Minibinder variants against an ArpU family phage transcriptional regulator

The target was an ArpU family phage transcriptional regulator from Lactobacillaceae.

Target sequence: MELDLKKAQEFQLQFDRMEVDTIETAAKVRNFFKQDYPKLIRWAGVNGGYIKSPVMSDEPRSPSFGNRAEEKMDKRIYAQQTLASVGKAINVISDESRRILIGVYADNKDAWSMCEVLGCERSRYQQKKRKAENEFADAFETCCLWWKDLHVYK

Starting binder sequence: QELRRIRSRYVRGLKLALKFAIDIFDEAPDSYSFDEKMEMALSTFSATAASATKKYIESLRKLQ

All structures and binding effects described here were computed, and none was measured in a laboratory.

The first candidate changed the starting binder's arginine 5, a first-helix residue salt-bridged to target Asp138, to histidine. With this change included, the binder was predicted to underperform the starting design, which remained the current lead. No reliable bound structure emerged. Histidine is shorter and mostly uncharged, so it probably could not replace arginine beside the aspartate.

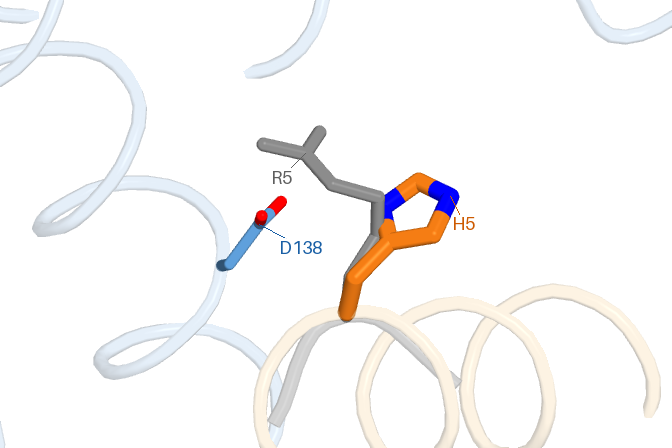
Arginine 5 to histidine near target Asp138, with the old side chain gray, the new one orange and target residues blue, as in all close-ups. Each close-up shows one of several predicted models, with close polar atoms joined by dashes; the text follows the consensus of the predictions, so the two can differ.

The next candidate combined leucine 16 to phenylalanine, in the first helix, with threonine 48 to glutamate, in the second. Both original residues touched target Phe11, and the leucine also met target Gln14 and Phe15. Predicted binding dropped sharply, and the pair was discarded. The binder could not be placed with confidence. Crowding by the larger ring or a charge against target Phe11 could have been responsible, but neither change was tested alone.

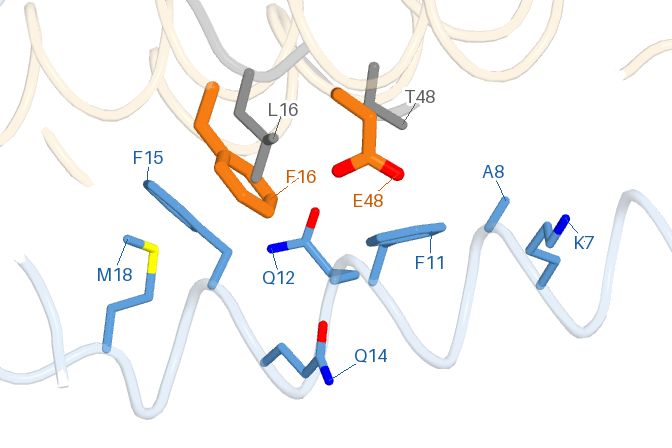
Leucine 16 to phenylalanine and threonine 48 to glutamate, with target residues including Phe11, Gln14 and Phe15.

Arginine 12 to tryptophan was paired with alanine 52 to isoleucine. The first-helix arginine lay against target Met18 and Tyr153, hydrogen-bonded to that tyrosine and formed a salt bridge with target Glu141. The second-helix alanine only grazed target Phe11 and Phe15. Judged against the current lead, the pair conferred greatly diminished predicted binding and was dropped. The bound arrangement was uncertain. Lost polar contacts, added bulk or both may have contributed.

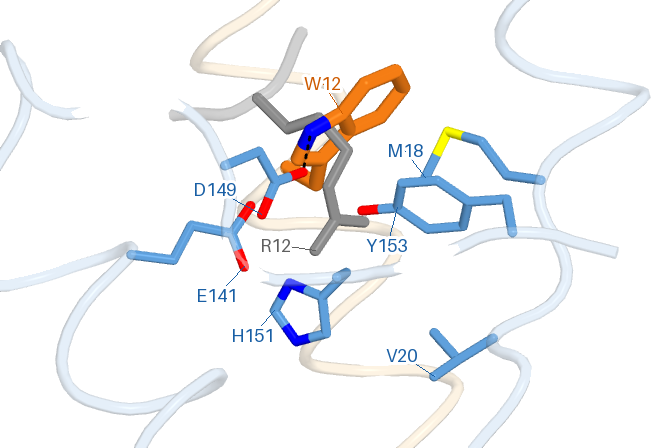
Arginine 12 to tryptophan, with target residues including Met18, Glu141 and Tyr153.

Lysine 15 to tyrosine replaced another first-helix residue that formed a salt bridge with target Glu141. As long as it carried the tyrosine, the binder was expected to trail the current lead, so lysine stayed. The new contacts could not be established, but a neutral ring would presumably lose the attraction to the glutamate.

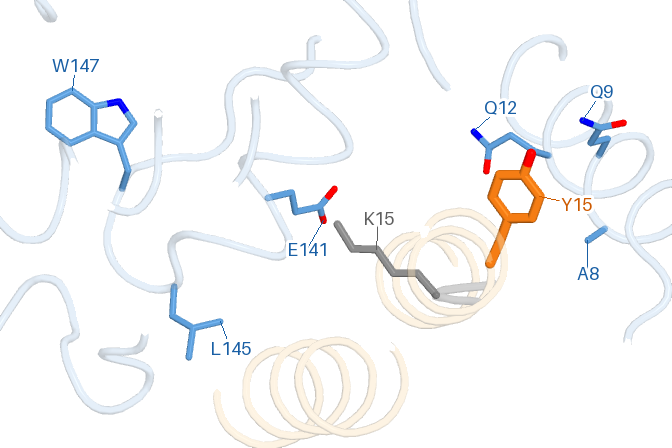
Lysine 15 to tyrosine, with target residues including Glu141, Leu145 and Trp147.

Another candidate joined arginine 12 to leucine with serine 51 to leucine. The arginine engaged target Met18, Glu141 and Tyr153, while the serine, in the second helix, rested on target Phe11. Given both changes, modelled binding fell, and neither was kept. There was no dependable model of the complex. Leucine cannot supply arginine's salt bridge or hydrogen bond, a plausible cause, although the effects of the two changes were not separated.

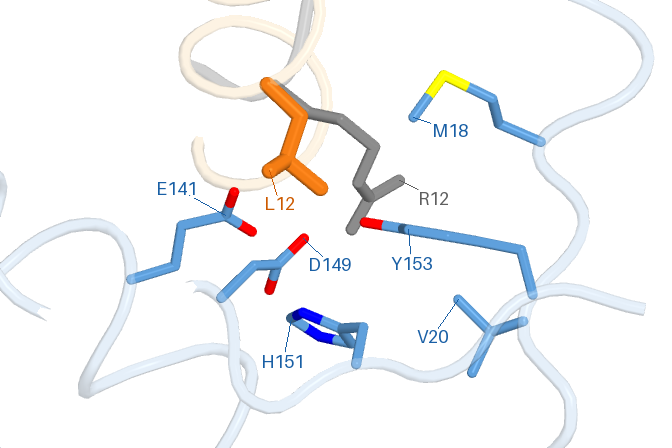
Arginine 12 to leucine, overlaid on the earlier design's pose, with target residues including Met18, Glu141 and Tyr153.

Alanine 52 to glutamate altered the small second-helix residue that brushed target Phe11 and Phe15. Relative to the current lead, it conferred much weaker predicted binding and was set aside. No clear binding mode was found. The likely difficulty was fitting a longer, charged side chain beside aromatic rings, where it would lose water without gaining a partner.

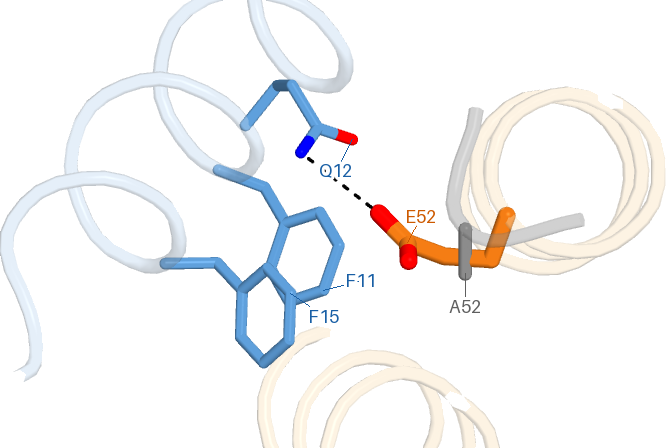
Alanine 52 to glutamate, with target Phe11, Gln12 and Phe15.

Valine 11 to isoleucine enlarged a first-helix residue lying against target Glu141 and Thr142. With isoleucine included, the binder was predicted to track the current lead closely, and valine was retained. Isoleucine preserved those contacts and also reached target Leu145, but the extra contact apparently added little.

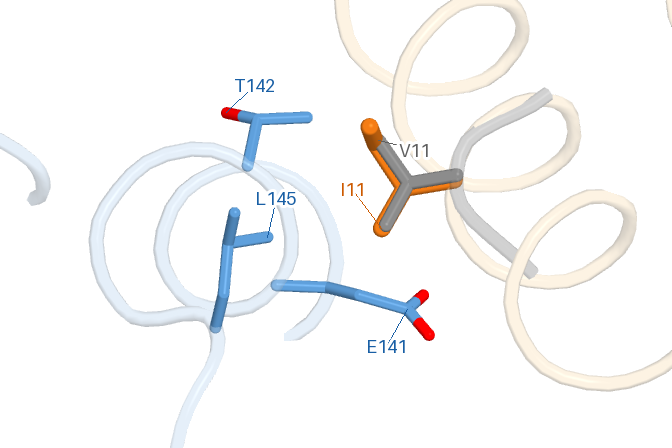
Valine 11 to isoleucine, with target Glu141, Thr142 and Leu145.

Arginine 9 to glutamate reversed the charge of a first-helix residue that leaned on target Phe15 and formed a salt bridge with target Asp16. Computed binding dropped, and the change was not adopted. Although the resulting structure was unreliable, repulsion between the new glutamate and the target's aspartate offered a reasonable explanation.

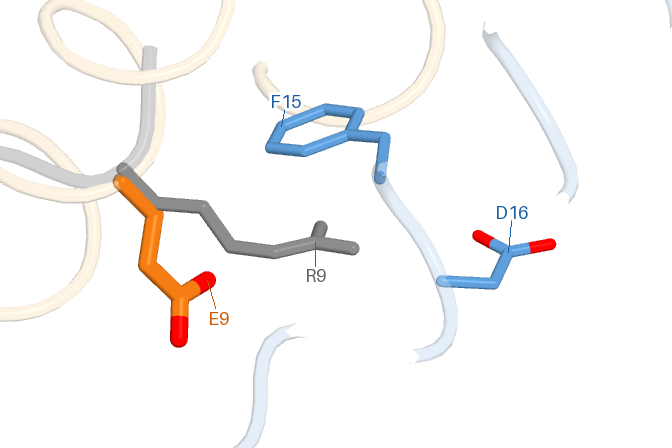
Arginine 9 to glutamate, with target Phe15 and Asp16.

Serine 43 to aspartate involved a second-helix position that had no consistent contact with the target. Judged against the current lead, it conferred essentially no change in predicted binding, and serine stayed. The aspartate found no lasting partner either, which probably explained why the added charge mattered so little.

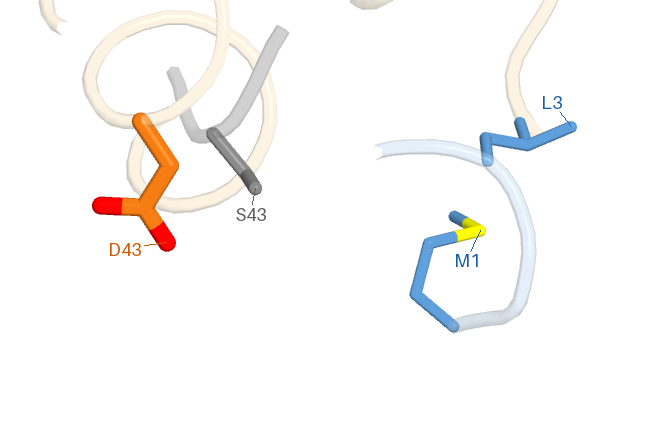
Serine 43 to aspartate, with target Met1 and Leu3.

Serine 8 to arginine replaced a first-helix residue that sat against target Asp138 and hydrogen-bonded to target Glu141. With arginine there, the binder was expected to underperform the current lead, and the change was dropped. Its placement on the target was unresolved. A positive charge might seem suited to these acidic neighbours, but the site probably depended on serine's small size and precisely placed hydroxyl.

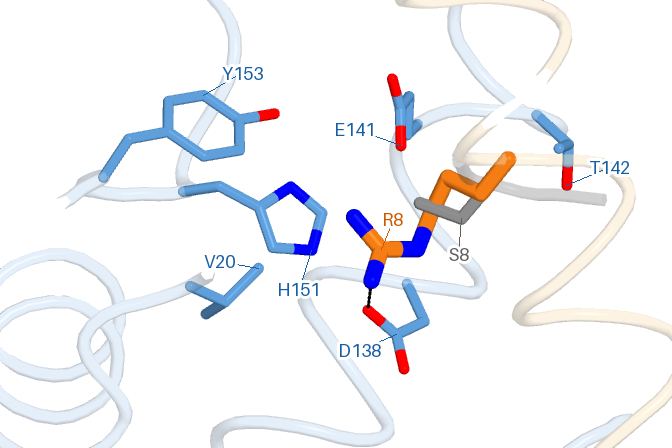
Serine 8 to arginine, with target residues including Asp138, Glu141 and Thr142.

Arginine 4 to isoleucine changed a residue early in the first helix that touched target Val92 and Ala139 and hydrogen-bonded to the valine's backbone. Predicted binding rose substantially, and this candidate became the current lead. Isoleucine gave up the hydrogen bond but nestled against target Val92, Asp138 and Ala139, while binder Arg12 gained a hydrogen bond to target His151. A compact hydrocarbon side chain seemed to suit the nonpolar valine and alanine better than a flexible, charged one.

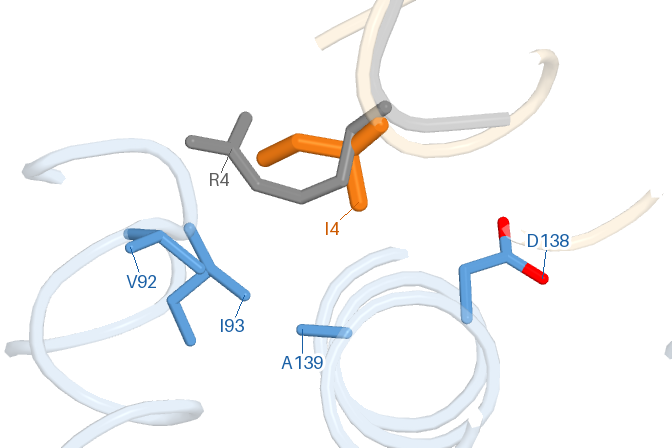
Arginine 4 to isoleucine, with target Val92, Ile93, Asp138 and Ala139.

On that background, serine 8 to threonine added a methyl group to the residue contacting target Asp138 and Glu141. Compared with the current lead, it conferred far weaker modelled binding, so serine was kept. No trustworthy complex was obtained. Since threonine retains a hydroxyl, the result suggested a lack of room for the branch, consistent with the earlier arginine substitution here.

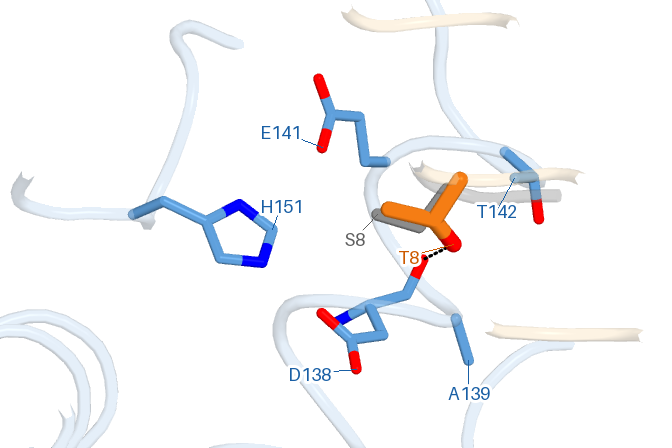
Serine 8 to threonine, with target residues including Asp138, Glu141 and Thr142.

Alanine 17 to lysine lengthened a first-helix side chain in contact with target Phe11. As long as lysine was included, the binder was predicted to fall far short of the current lead, and alanine remained. The lysine's contacts could not be assigned. A long, charged side chain was probably hard to accommodate where a methyl group had met the ring.

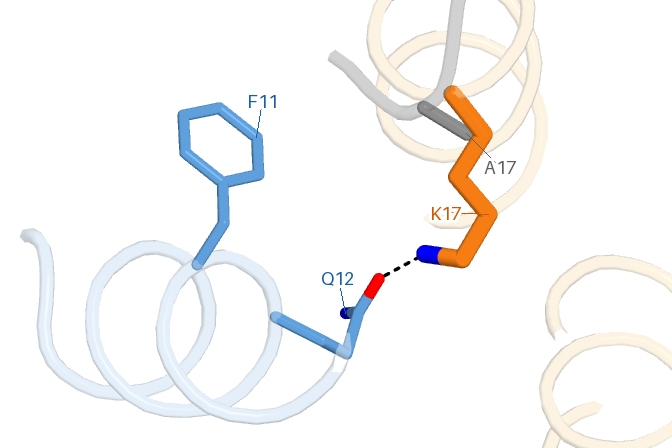
Alanine 17 to lysine, with target Phe11 and Gln12.

Arginine 12 to glycine removed the side chain that now engaged target Met18, Glu141, His151 and Tyr153. Given this change, computed binding dropped steeply, and it was rejected. The bound geometry was left in doubt. This candidate isolated the position, and supported the idea that losing arginine's network had hurt the earlier tryptophan and leucine candidates. Glycine may also have destabilised the helix.

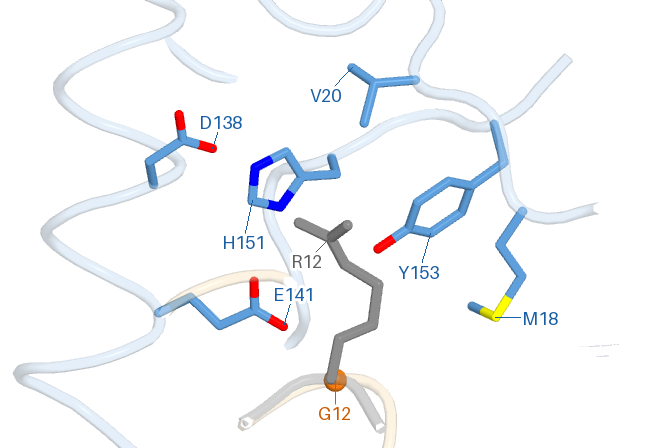
Arginine 12 to glycine, overlaid on the earlier design's pose, with target residues including Met18, Glu141, His151 and Tyr153.

Glutamine 1 to serine came together with isoleucine 24 to valine. The glutamine, in the binder's opening loop, touched target Ser94 and Glu135, and the first-helix isoleucine touched target Lys7. Judged against the current lead, the pair conferred improved predicted binding, and both were carried forward. Serine contacted only target Glu135, and valine still met target Lys7. These contacts did not explain the gain, and neither change could be credited alone.

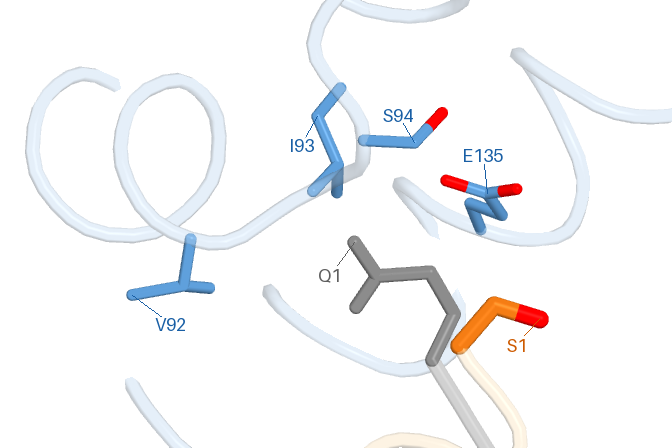
Glutamine 1 to serine, with target Val92, Ile93, Ser94 and Glu135.

Threonine 44 to valine exchanged a hydroxyl for a methyl group on a second-helix residue resting against target Lys7. With valine included, the binder was predicted to outbind the current lead, and it took over that role. Valine touched target Leu3 as well as Lys7, and binder Phe20 also came against that lysine. A fully nonpolar side chain probably matched the leucine and the lysine's hydrocarbon stem better.

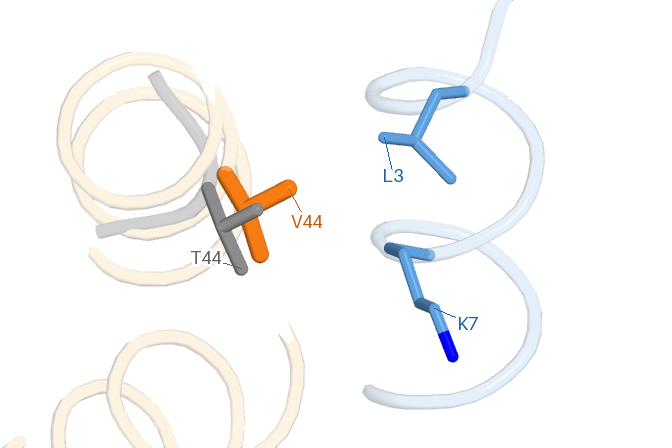
Threonine 44 to valine, with target Leu3 and Lys7.

Serine 51 to isoleucine replaced a small, polar second-helix residue beside target Phe11. Modelled binding rose, and the change joined the current lead. Isoleucine held the contact with the ring and extended to target Ala8, plausibly covering more nonpolar surface. Leucine at this position had been tried only alongside the loss of binder Arg12, which may have masked its own effect.

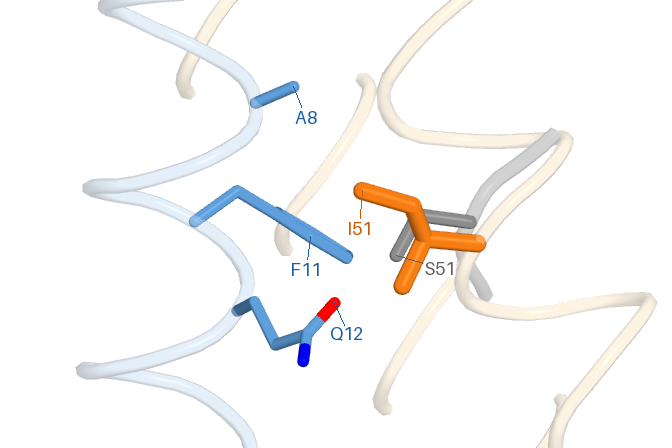
Serine 51 to isoleucine, with target Ala8, Phe11 and Gln12.

Isoleucine 4 to valine was combined with valine 11 to threonine, both in the first helix. Binder Ile4 contacted target Val92, Asp138 and Ala139, and binder Val11 contacted target Glu141 and Thr142. Set against the current lead, the pair conferred about the same predicted binding and was not taken up. The new valine kept the isoleucine's partners, while threonine touched only target Glu141. Both sites appeared to tolerate similar branched residues, though opposing effects could have cancelled.

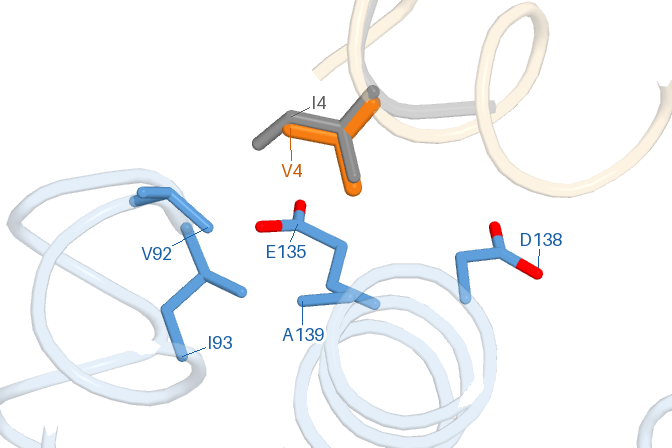
Isoleucine 4 to valine, with target residues including Val92, Asp138 and Ala139.

Isoleucine 51 to phenylalanine put a ring at the second-helix position touching target Ala8 and Phe11. With that ring included, the binder was expected to underperform the current lead, so isoleucine stayed. Phenylalanine met target Phe11, Gln12 and Phe15 but left Ala8, and binder Lys55 lost its contact with target Gln12 and its salt bridge to target Asp16. The ring may have displaced the lysine, costing more than its own packing returned.

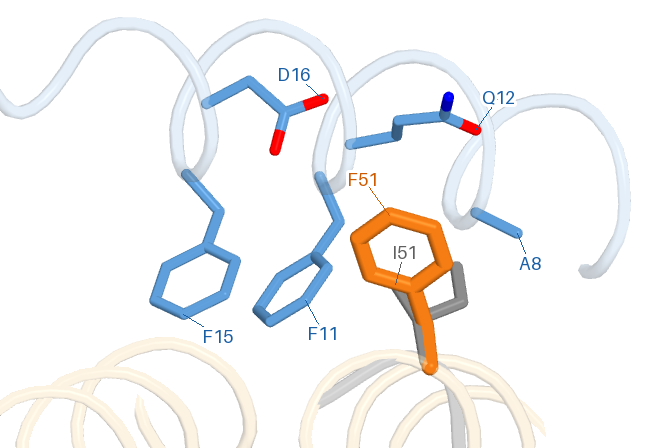
Isoleucine 51 to phenylalanine, with target Ala8, Phe11, Gln12, Phe15 and Asp16.

The best design overall carried glutamine 1 to serine, arginine 4 to isoleucine, isoleucine 24 to valine, threonine 44 to valine and serine 51 to isoleucine. It was predicted to bind far better than the starting design, and its interface was modelled with confidence.

Final binder sequence: SELIRIRSRYVRGLKLALKFAIDVFDEAPDSYSFDEKMEMALSVFSATAAIATKKYIESLRKLQ

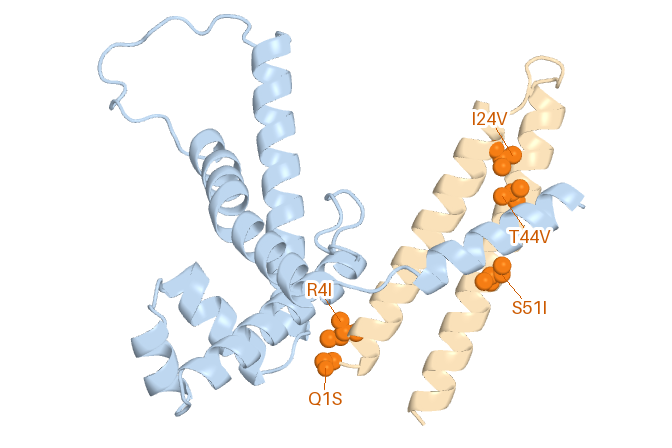
The whole final complex, with the target pale blue, the binder pale orange and side chains that differ from the start as orange spheres.

Taken together, the predictions favored positive side chains opposite the target's acidic residues. Binder Arg12 appeared central, linking target Met18, Glu141, His151 and Tyr153. Binder Lys15 also paired with target Glu141, and binder Arg9 and Lys55 paired with target Asp16. Arginine was preferred to histidine at binder position 5, although in the final model it lay against target Asp138 without a salt bridge. Binder position 8 was an exception among these acidic surroundings, favoring a small serine that hydrogen-bonded to target Glu141.

On the nonpolar patches, the predictions favored medium-sized, branched hydrocarbon side chains: binder Ile4 against target Val92 and Ala139, binder Val44 against target Leu3 and Lys7, and binder Ile51 against target Ala8 and Phe11. Target Phe11 was further enclosed by binder Leu16, Ala17, Phe20, Thr48 and Ala52, all uncharged. Binder positions 11 and 43 tolerated the changes tried, though binder Ser43 hydrogen-bonded to target Asp4 in the final model and was not retested there. The predictions argued against introducing charges around target Phe11, enlarging binder Ser8, placing phenylalanine at binder position 51, or giving up the basic residues facing target Asp16, Asp138 and Glu141.